The nanobody covered a surface of the ferrous iron transporter FeoA-like domain-containing protein from Pseudomonadota that combined the N-terminal segment, neighbouring strands and helical residues, with both hydrophobic and charged side chains. All complexes were modelled, so the structures and binding outcomes are predictions rather than measurements.

Target sequence: MATMIDSLVTVPRNQRATVFAIEWERLAQPEARRLRELGFDEGVGVEVLHRARLGSGPIACRIGRMTVALRRTVAAAISVSAND

Starting nanobody: QVQLQESGGGLVQAGGSLRLSCAASGSLSSAYLVGWYRQAPGKEREQVAGITSRGKTAYADSVKGRFTISRDNDTVYLQMNSLKPEDTAVYYCAALIAIDRSGDIFLMYWGQGTQVTVSS

A model of the two together, with the target as the first chain:
């Protein structure tokens, strides 16, 4: 299925994507601060590397040169666009 | 849980307009991503428009400038202007929603679809 925007919780793994929007109001302050310190922002490249098959547990993604683990509530606040 | 129902489809002449609505049985205010998708005969389903909870929108190149997605708390809309025969398809709305209180499990909920037919 062709998509322009997706969520970090559903985007295909091992594909480079670009952060489209972050729903900062859904995040507790420590979570929002951590995302900013890790470099999450609109236009930043991101790639999901691992996601548990049964739909629970953290999502591993690459941002810049880092691999980070995000809880699904945090990842759900991040929408992405597909890179061409 | 949440049930989505599309309405507003029908037969329209090329160049005409239609407005699709997607009503939810629950609240869409908790939805993370909402979109309109379409599937024409013999083609795969494609996303035509999406809107985030903050109101940021994205559109497929084939519909940019002609279609506008919008939402309020319980309803998502797709205004379709300057319709072309190639816009003929079944149109679906879909929403990404957490199904548990902890936000650990997310599902994409789909409506049943509404037919749009654009005649030349």
């Amino acid at each position: 299925m062709a998509t322009m925007i997706d969520s970090l919780v559903t985007v295909p793994r091992n594909q480079r994507a670009t952060v489209f929007a972050i729903e900062w109001e859904r995040l507790a302050q420590p979570e929002a601060r951590r995302l900013r310190e890790l470099g999450f922002d609109e236009g930043v490249g991101v790639e999901v590397l691992h996601r548990a098959r049964l739909g629970s547990g953290p999502i591993a993604c690459r941002i810049g040169r880092m691999t980070v683990a995000l809880r699904r509530t945090v990842a759900a606040a991040i929408s992405v666009s597909a890179n061409d | 849980q949440v049930q989505l129902q599309e309405s507003g489809g029908g037969l329209v002449q090329a160049g005409g307009s239609l407005r699709l609505s997607c009503a939810a049985s629950g609240s869409l205010s908790s939805a993370y991503l909402v979109g309109w998708y379409r599937q024409a005969p013999g083609k795969e389903r494609e996303q035509v428009a999406g809107i985030t909870s903050r109101g940021k929108t994205a559109y497929a190149d084939s519909v940019k400038g002609r279609f506008t997605i919008s939402r309020d708390n319980d309803t998502v809309y797709l205004q379709m202007n300057s319709l072309k025969p190639e816009d003929t398809a079944v149109y679906y709305c879909a929403a990404l929603i957490a199904i548990d209180r902890s936000g650990d499990i997310f599902l994409m909920y789909w409506g049943q679809g509404t037919q749009v037919t654009v005649s030349s």

Numbering is sequential along each chain, not by an antibody scheme, and all substitutions belong to the binder. Each mutant was built on and compared with the baseline, the best design up to that point.

## Tyr32Lys/Arg54Trp

Tyr32Lys/Arg54Trp was predicted to be severely damaging. In the baseline, CDR1 Tyr32 lay against target Arg26, Ala76 and Ala77, while CDR2 Arg54 rested on target Glu23 and formed a salt bridge with Glu25. The mutant could not be placed reliably, so neither substitution could be singled out.

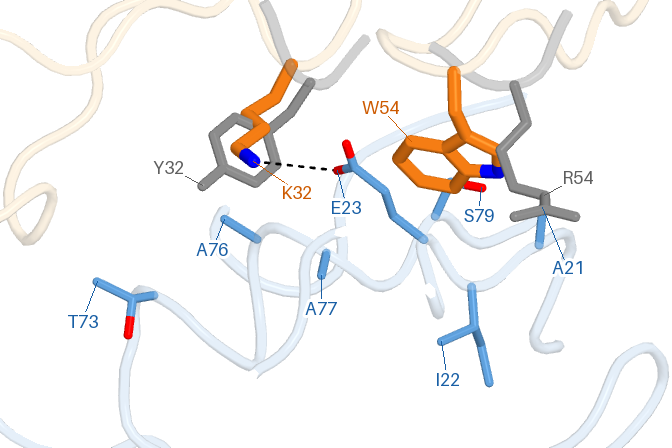
Arg54Trp and Tyr32Lys near target Glu23, Ala76 and Ala77, with old side chains gray, new ones orange and target residues blue. Here and below, any dashes link polar atoms that lie close in one sampled model; only those that persist from model to model count as bonds in the text.

## Tyr59Trp/Leu96Phe

Tyr59Trp/Leu96Phe ranked far worse. CDR2 Tyr59 had only grazed target Met4, whereas CDR3 Leu96 had packed against target Val9. Larger side chains may have crowded the interface, but no dependable model emerged to show this.

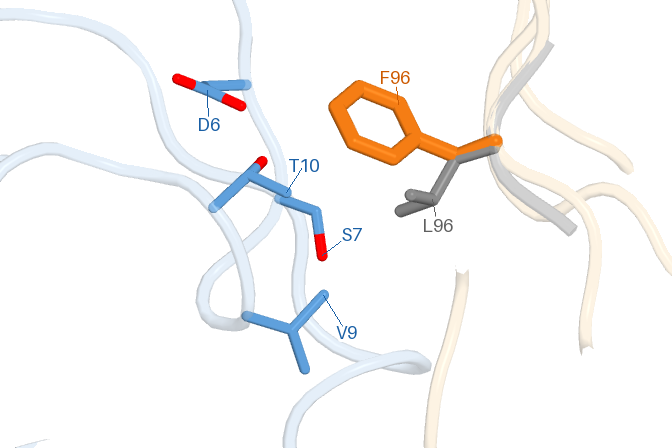
Leu96Phe, overlaid on the baseline pose, near target Asp6, Val9 and Thr10.

## Ser53Ala/Gly103Ser

Ser53Ala/Gly103Ser was predicted to weaken binding greatly. CDR2 Ser53 had hydrogen-bonded to target Glu23 through both backbone and side chain, and CDR3 Gly103 had skimmed target Arg72 and Thr73. The mutant's position was uncertain, leaving the cause unresolved.

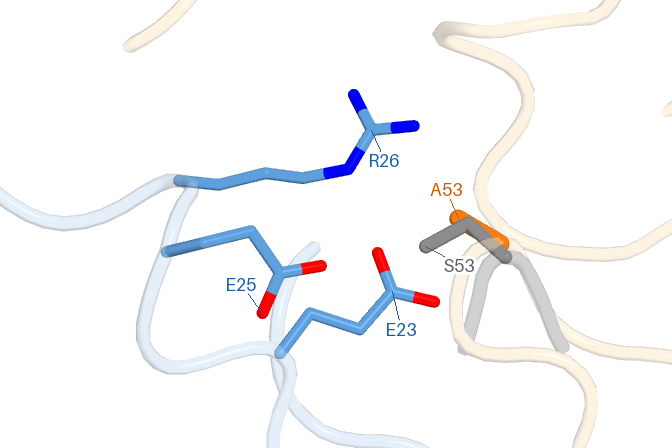
Ser53Ala, overlaid on the baseline pose, beside target Glu23, Glu25 and Arg26.

## Leu33Ala/Asp104Asn

The Leu33Ala/Asp104Asn mutant ranked much worse. CDR1 Leu33 had packed on target Ile5 and Asp6, but alanine made no lasting contact. The binder adopted a different pose, in which CDR3 residue 104, previously peripheral, hydrogen-bonded to target Glu31 and Arg71 and lay against Val74. These bonds apparently did not compensate for the original fit.

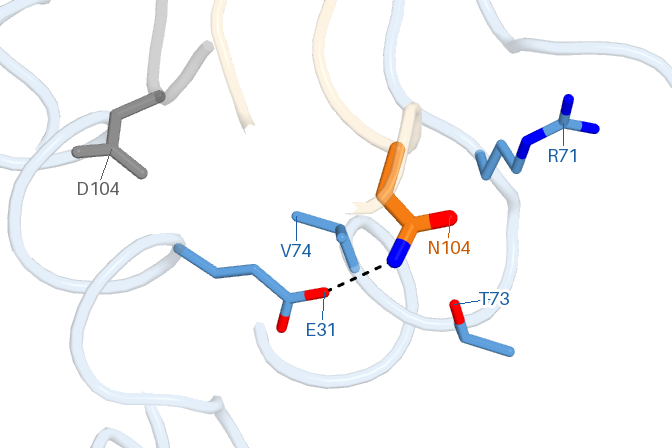
Asp104Asn near target Glu31, Arg71 and Val74, with the old binder overlaid on the new pose.

## Tyr32Arg/Phe106Ile

A large loss of binding was predicted for Tyr32Arg/Phe106Ile. Arg32 formed a salt bridge with target Glu23, but left Ala76 and Ala77 and brought like charge close to Arg26. In CDR3, Ile106 retained none of phenylalanine's packing on target Val9, Arg72, Thr73 and Ala76. CDR1 backbone bonds to target Arg26 and the Leu96 contact also disappeared, suggesting a broadly loosened interface.

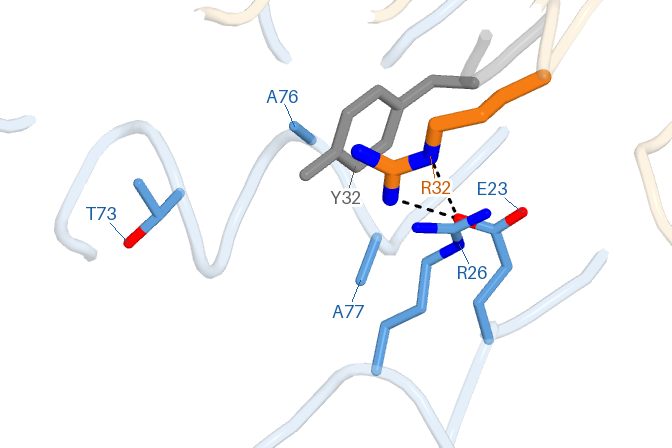
Tyr32Arg among target Glu23, Arg26, Ala76 and Ala77.

## Tyr59Glu

Tyr59Glu was predicted to be tolerated. Glutamate, like tyrosine, only brushed target Met4, consistent with a position at the interface's edge. Binder Ala58 lost its packing on target Ile5, and the baseline was retained.

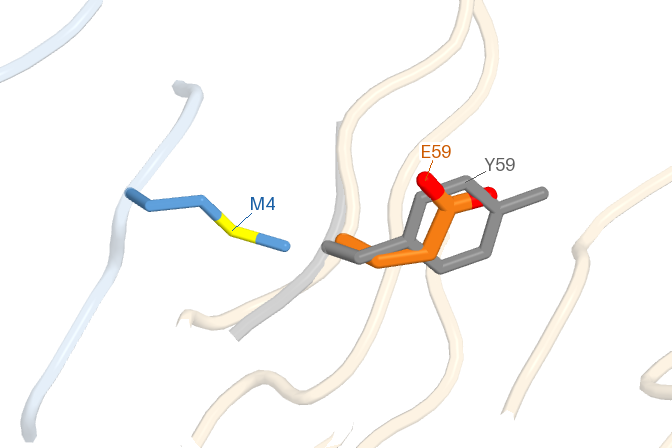
Tyr59Glu beside target Met4.

## Ile105Asn

Ile105Asn ranked better and became the baseline. This CDR3 residue had lightly touched target Gly55, and asparagine extended that faint contact to target Leu54 and Ser56. A polar side chain may suit such a loosely packed position, although the contacts did not explain the gain.

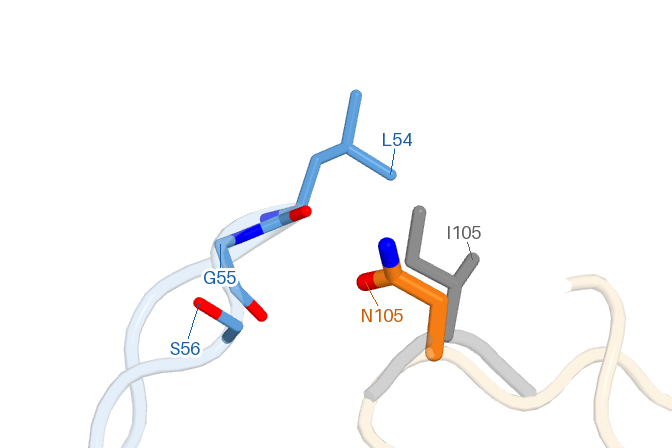
Ile105Asn near target Leu54, Gly55 and Ser56.

## Thr57His/Gly103Asp

The ranking was essentially unchanged by Thr57His/Gly103Asp, which was not kept. CDR2 residue 57 still only grazed target Phe20, and residue 103 exchanged marginal contact with target Arg72 and Thr73 for Ser56. Binder Asp104 gained a hydrogen bond to the target Arg72 backbone without evident benefit.

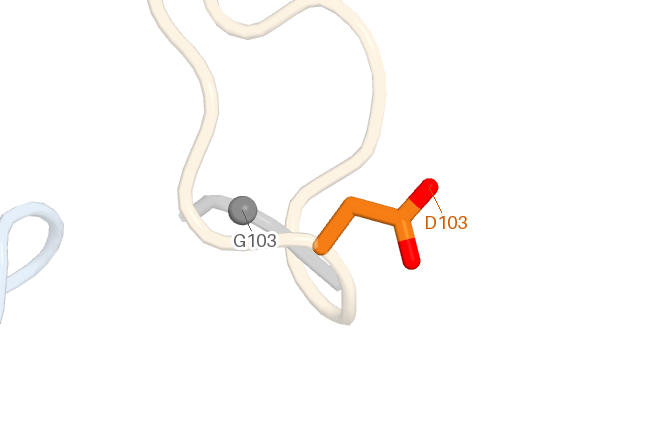
Gly103Asp, with the old binder overlaid on the new pose and no target residue close enough to draw.

## Leu33Ala/Gly50Gln

Leu33Ala/Gly50Gln was predicted to be highly damaging, and gave no trustworthy pose. It shortened the side chain covering target Ile5 and Asp6 while adding bulk in CDR2 beside target Met4 and Ile5. This second decline with Leu33Ala suggested that the leucine mattered, although it was never replaced alone.

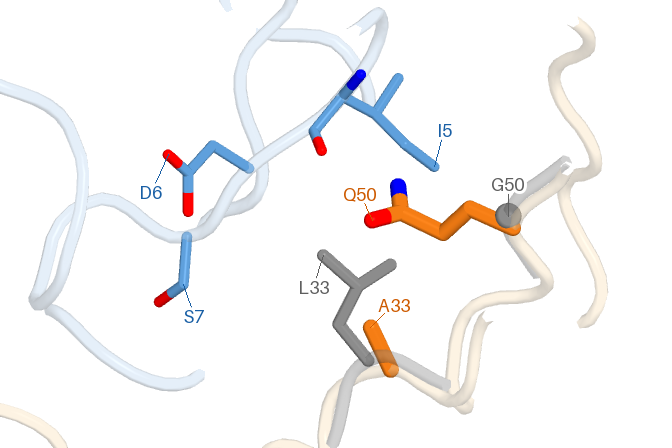
Gly50Gln and Leu33Ala, overlaid on the baseline pose, near target Ile5, Asp6 and Ser7.

## Ala58Leu

On its own, Ala58Leu ranked worse. In CDR2, leucine kept alanine's packing on target Ile5 and Phe20 and also reached Met4. Wider hydrophobic contact thus brought no advantage, perhaps because the space suited a small side chain.

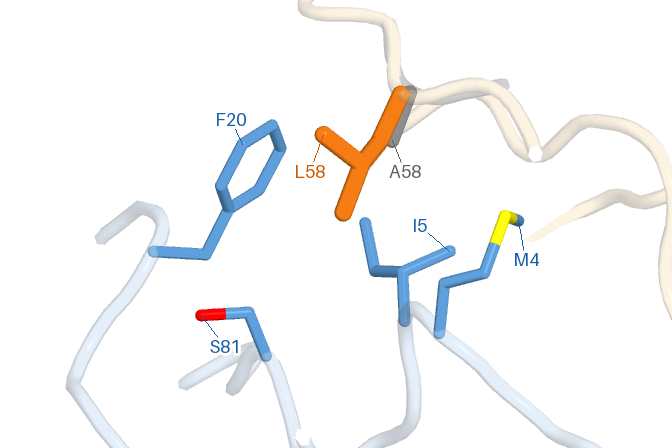
Ala58Leu against target Met4, Ile5 and Phe20.

## Ser30Gly/Met108Tyr

Ser30Gly/Met108Tyr was predicted to strengthen binding, and both substitutions were carried forward. CDR3 Met108 had made no persistent contact, whereas tyrosine hydrogen-bonded to target Asp6 and packed on Thr10, as its long ring and hydroxyl allow. CDR1 residue 30 barely met target Arg26 before or after, making tyrosine the likelier, though unproven, contributor. Framework Arg45 also gained a backbone bond with target Ala2, while binder Ser53 lost its backbone bond to target Glu23.

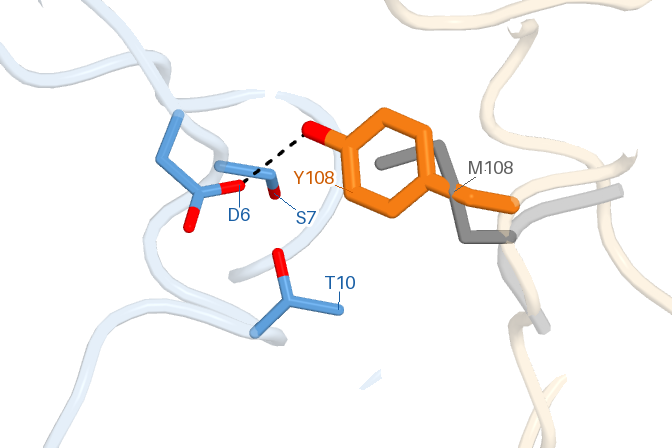
Met108Tyr beside target Asp6, Ser7 and Thr10.

## Tyr32Glu/Asp104Glu

Tyr32Glu/Asp104Glu ranked far below the baseline. Glu32 formed a salt bridge with target Arg26 but lost Ala77. Glu104 left target Ser56 for a salt bridge with Arg71 and a bond to the Arg72 backbone. Binder Tyr108 shifted its packing from target Thr10 to Asp6. Charge pairing was evidently insufficient, possibly because burying carboxylates costs favourable interactions with water.

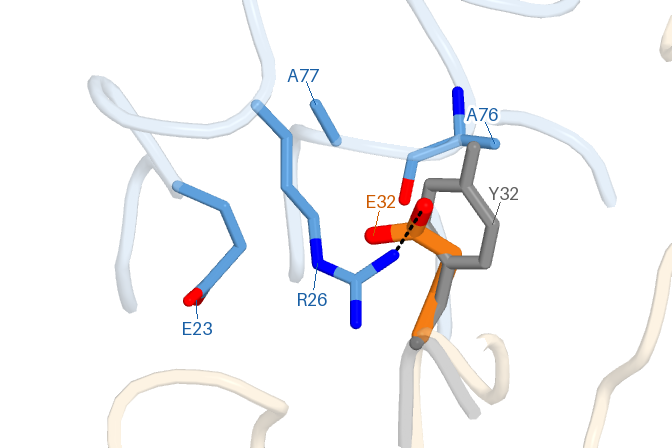
Tyr32Glu near target Arg26, Ala76 and Ala77.

## Tyr32Val/Arg54Tyr

Weaker binding was predicted for Tyr32Val/Arg54Tyr. The short valine scarcely reached target Arg26 and Ala76, and binder Ala31 lost its backbone bond to that arginine. Tyr54 packed on target Glu23, Glu25 and Arg26 but gave up the salt bridge to Glu25 and a bond to the Ile22 backbone. Either substitution could have been responsible.

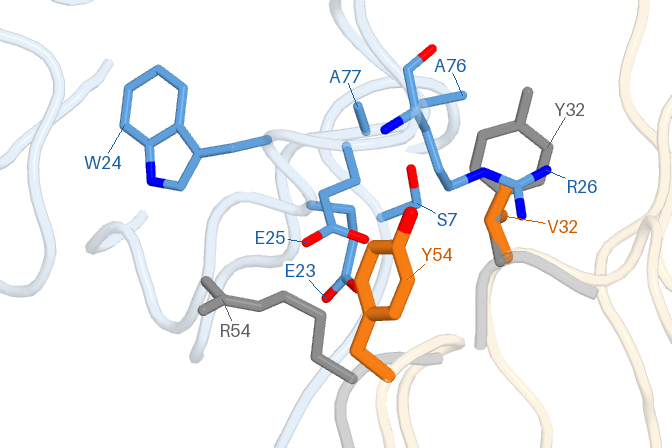
Arg54Tyr and Tyr32Val near target Glu23, Glu25, Arg26 and Ala76.

## Ser53Gly/Arg54Gly

Ser53Gly/Arg54Gly was predicted to be advantageous and became the baseline. The serine's bonds to target Glu23 and Arg26 and the arginine's salt bridge to Glu25 were removed, yet both glycines hydrogen-bonded to target Glu23 through their backbones. In CDR1, Gly30 replaced Ser29 as a backbone partner of target Arg26. Glycine's flexibility may have let CDR2 settle around the glutamate.

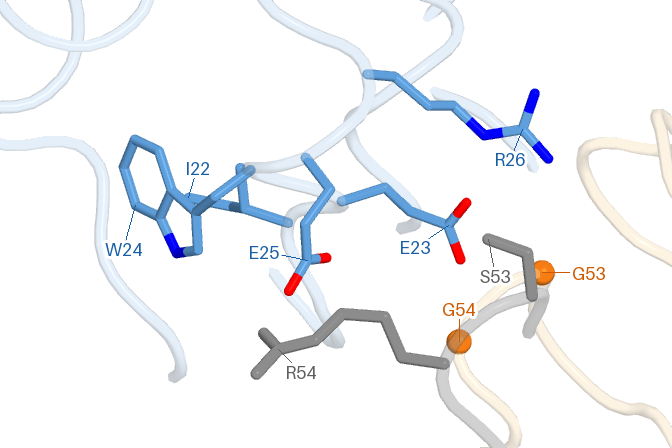
Arg54Gly and Ser53Gly beside target Glu23, Glu25 and Arg26.

## Tyr32Pro/Gly50Ala

Tyr32Pro/Gly50Ala ranked about level with the baseline and was not adopted. Proline kept packing on target Arg26 and Ala76, though not Ala77, and Ala50 now packed on target Ile5. Binder Asp104 gained a salt bridge with target Arg71, while Ala31 and Gly53 lost their backbone bonds to the target. Gains and losses may have balanced.

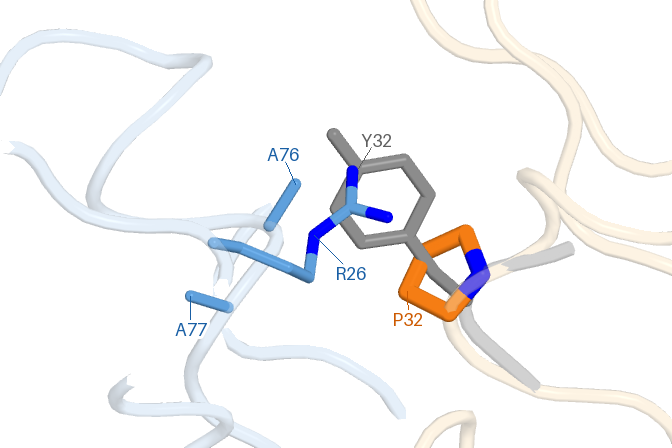
Tyr32Pro near target Arg26, Ala76 and Ala77.

## Thr52Tyr/Ala58Tyr

For Thr52Tyr/Ala58Tyr, binding was predicted to weaken sharply. Both CDR2 tyrosines kept contact with target Phe20, and they added hydrogen bonds to the target backbone at Ile5 and Thr3, respectively. However, binder Leu33 left target Ile5, Tyr37 left Met1, and Gly30 lost its bond to Arg26. The rings probably displaced established contacts, in keeping with the effect of Ala58Leu.

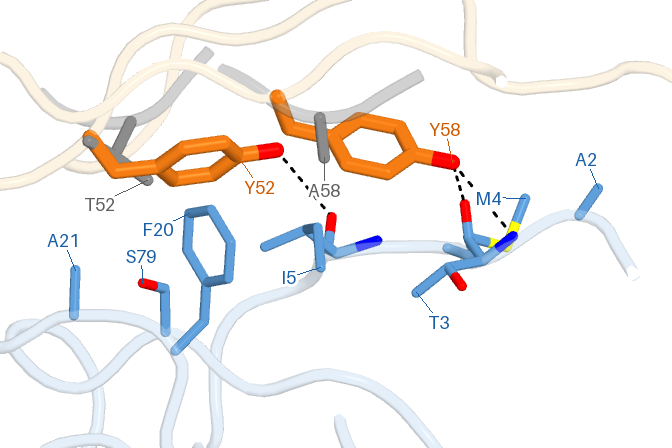
Thr52Tyr and Ala58Tyr near target Thr3, Ile5, Phe20 and Ser79.

## The final design

The best design was the Ser53Gly/Arg54Gly mutant, which also carried Ser30Gly, Ile105Asn and Met108Tyr. It ranked far better than the starting nanobody, and its interface was predicted with confidence.

Final sequence: QVQLQESGGGLVQAGGSLRLSCAASGSLSGAYLVGWYRQAPGKEREQVAGITGGGKTAYADSVKGRFTISRDNDTVYLQMNSLKPEDTAVYYCAALIAIDRSGDNFLYYWGQGTQVTVSS

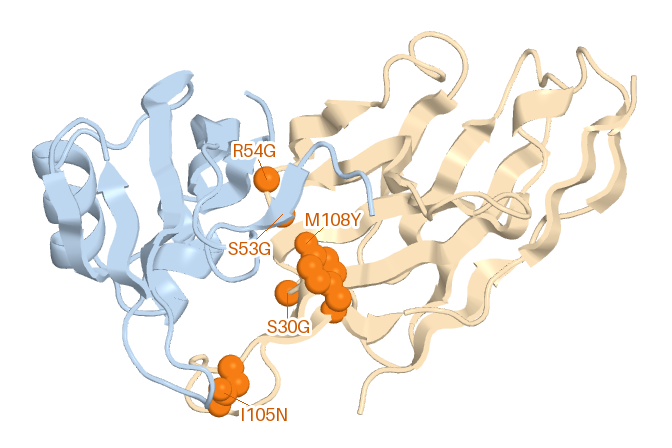
The final complex, with the target pale blue, the binder pale orange and side chains differing from the start as orange spheres.

## What the target favours

The predictions favoured a binder that held target Met1 to Ile5 with framework residues Tyr37, Glu44, Arg45, Gln47 and Trp110, none of which was varied. Hydrophobic packing came from Leu33 on target Ile5 and Asp6, Phe106 on target Val9 and the Arg72–Ala76 helix, and Tyr32 on target Arg26, Ala76 and Ala77, although proline was tolerated at 32 alongside Gly50Ala. Target Phe20 was best met by compact Thr52 and Ala58, with Lys56 also reaching target Glu42.

For polar contacts, the models favoured backbone bonds from binder glycines 53 and 54 to target Glu23 and from Gly30 and Ala31 to target Arg26, together with Tyr108 at target Asp6 and a polar asparagine at 105. They disfavoured bulk at 58 and, with less certainty because the substitutions were paired, charge at 32, smaller side chains at 33 or 106, and large ones at 50 or 52. Added salt bridges did not in themselves improve predicted binding.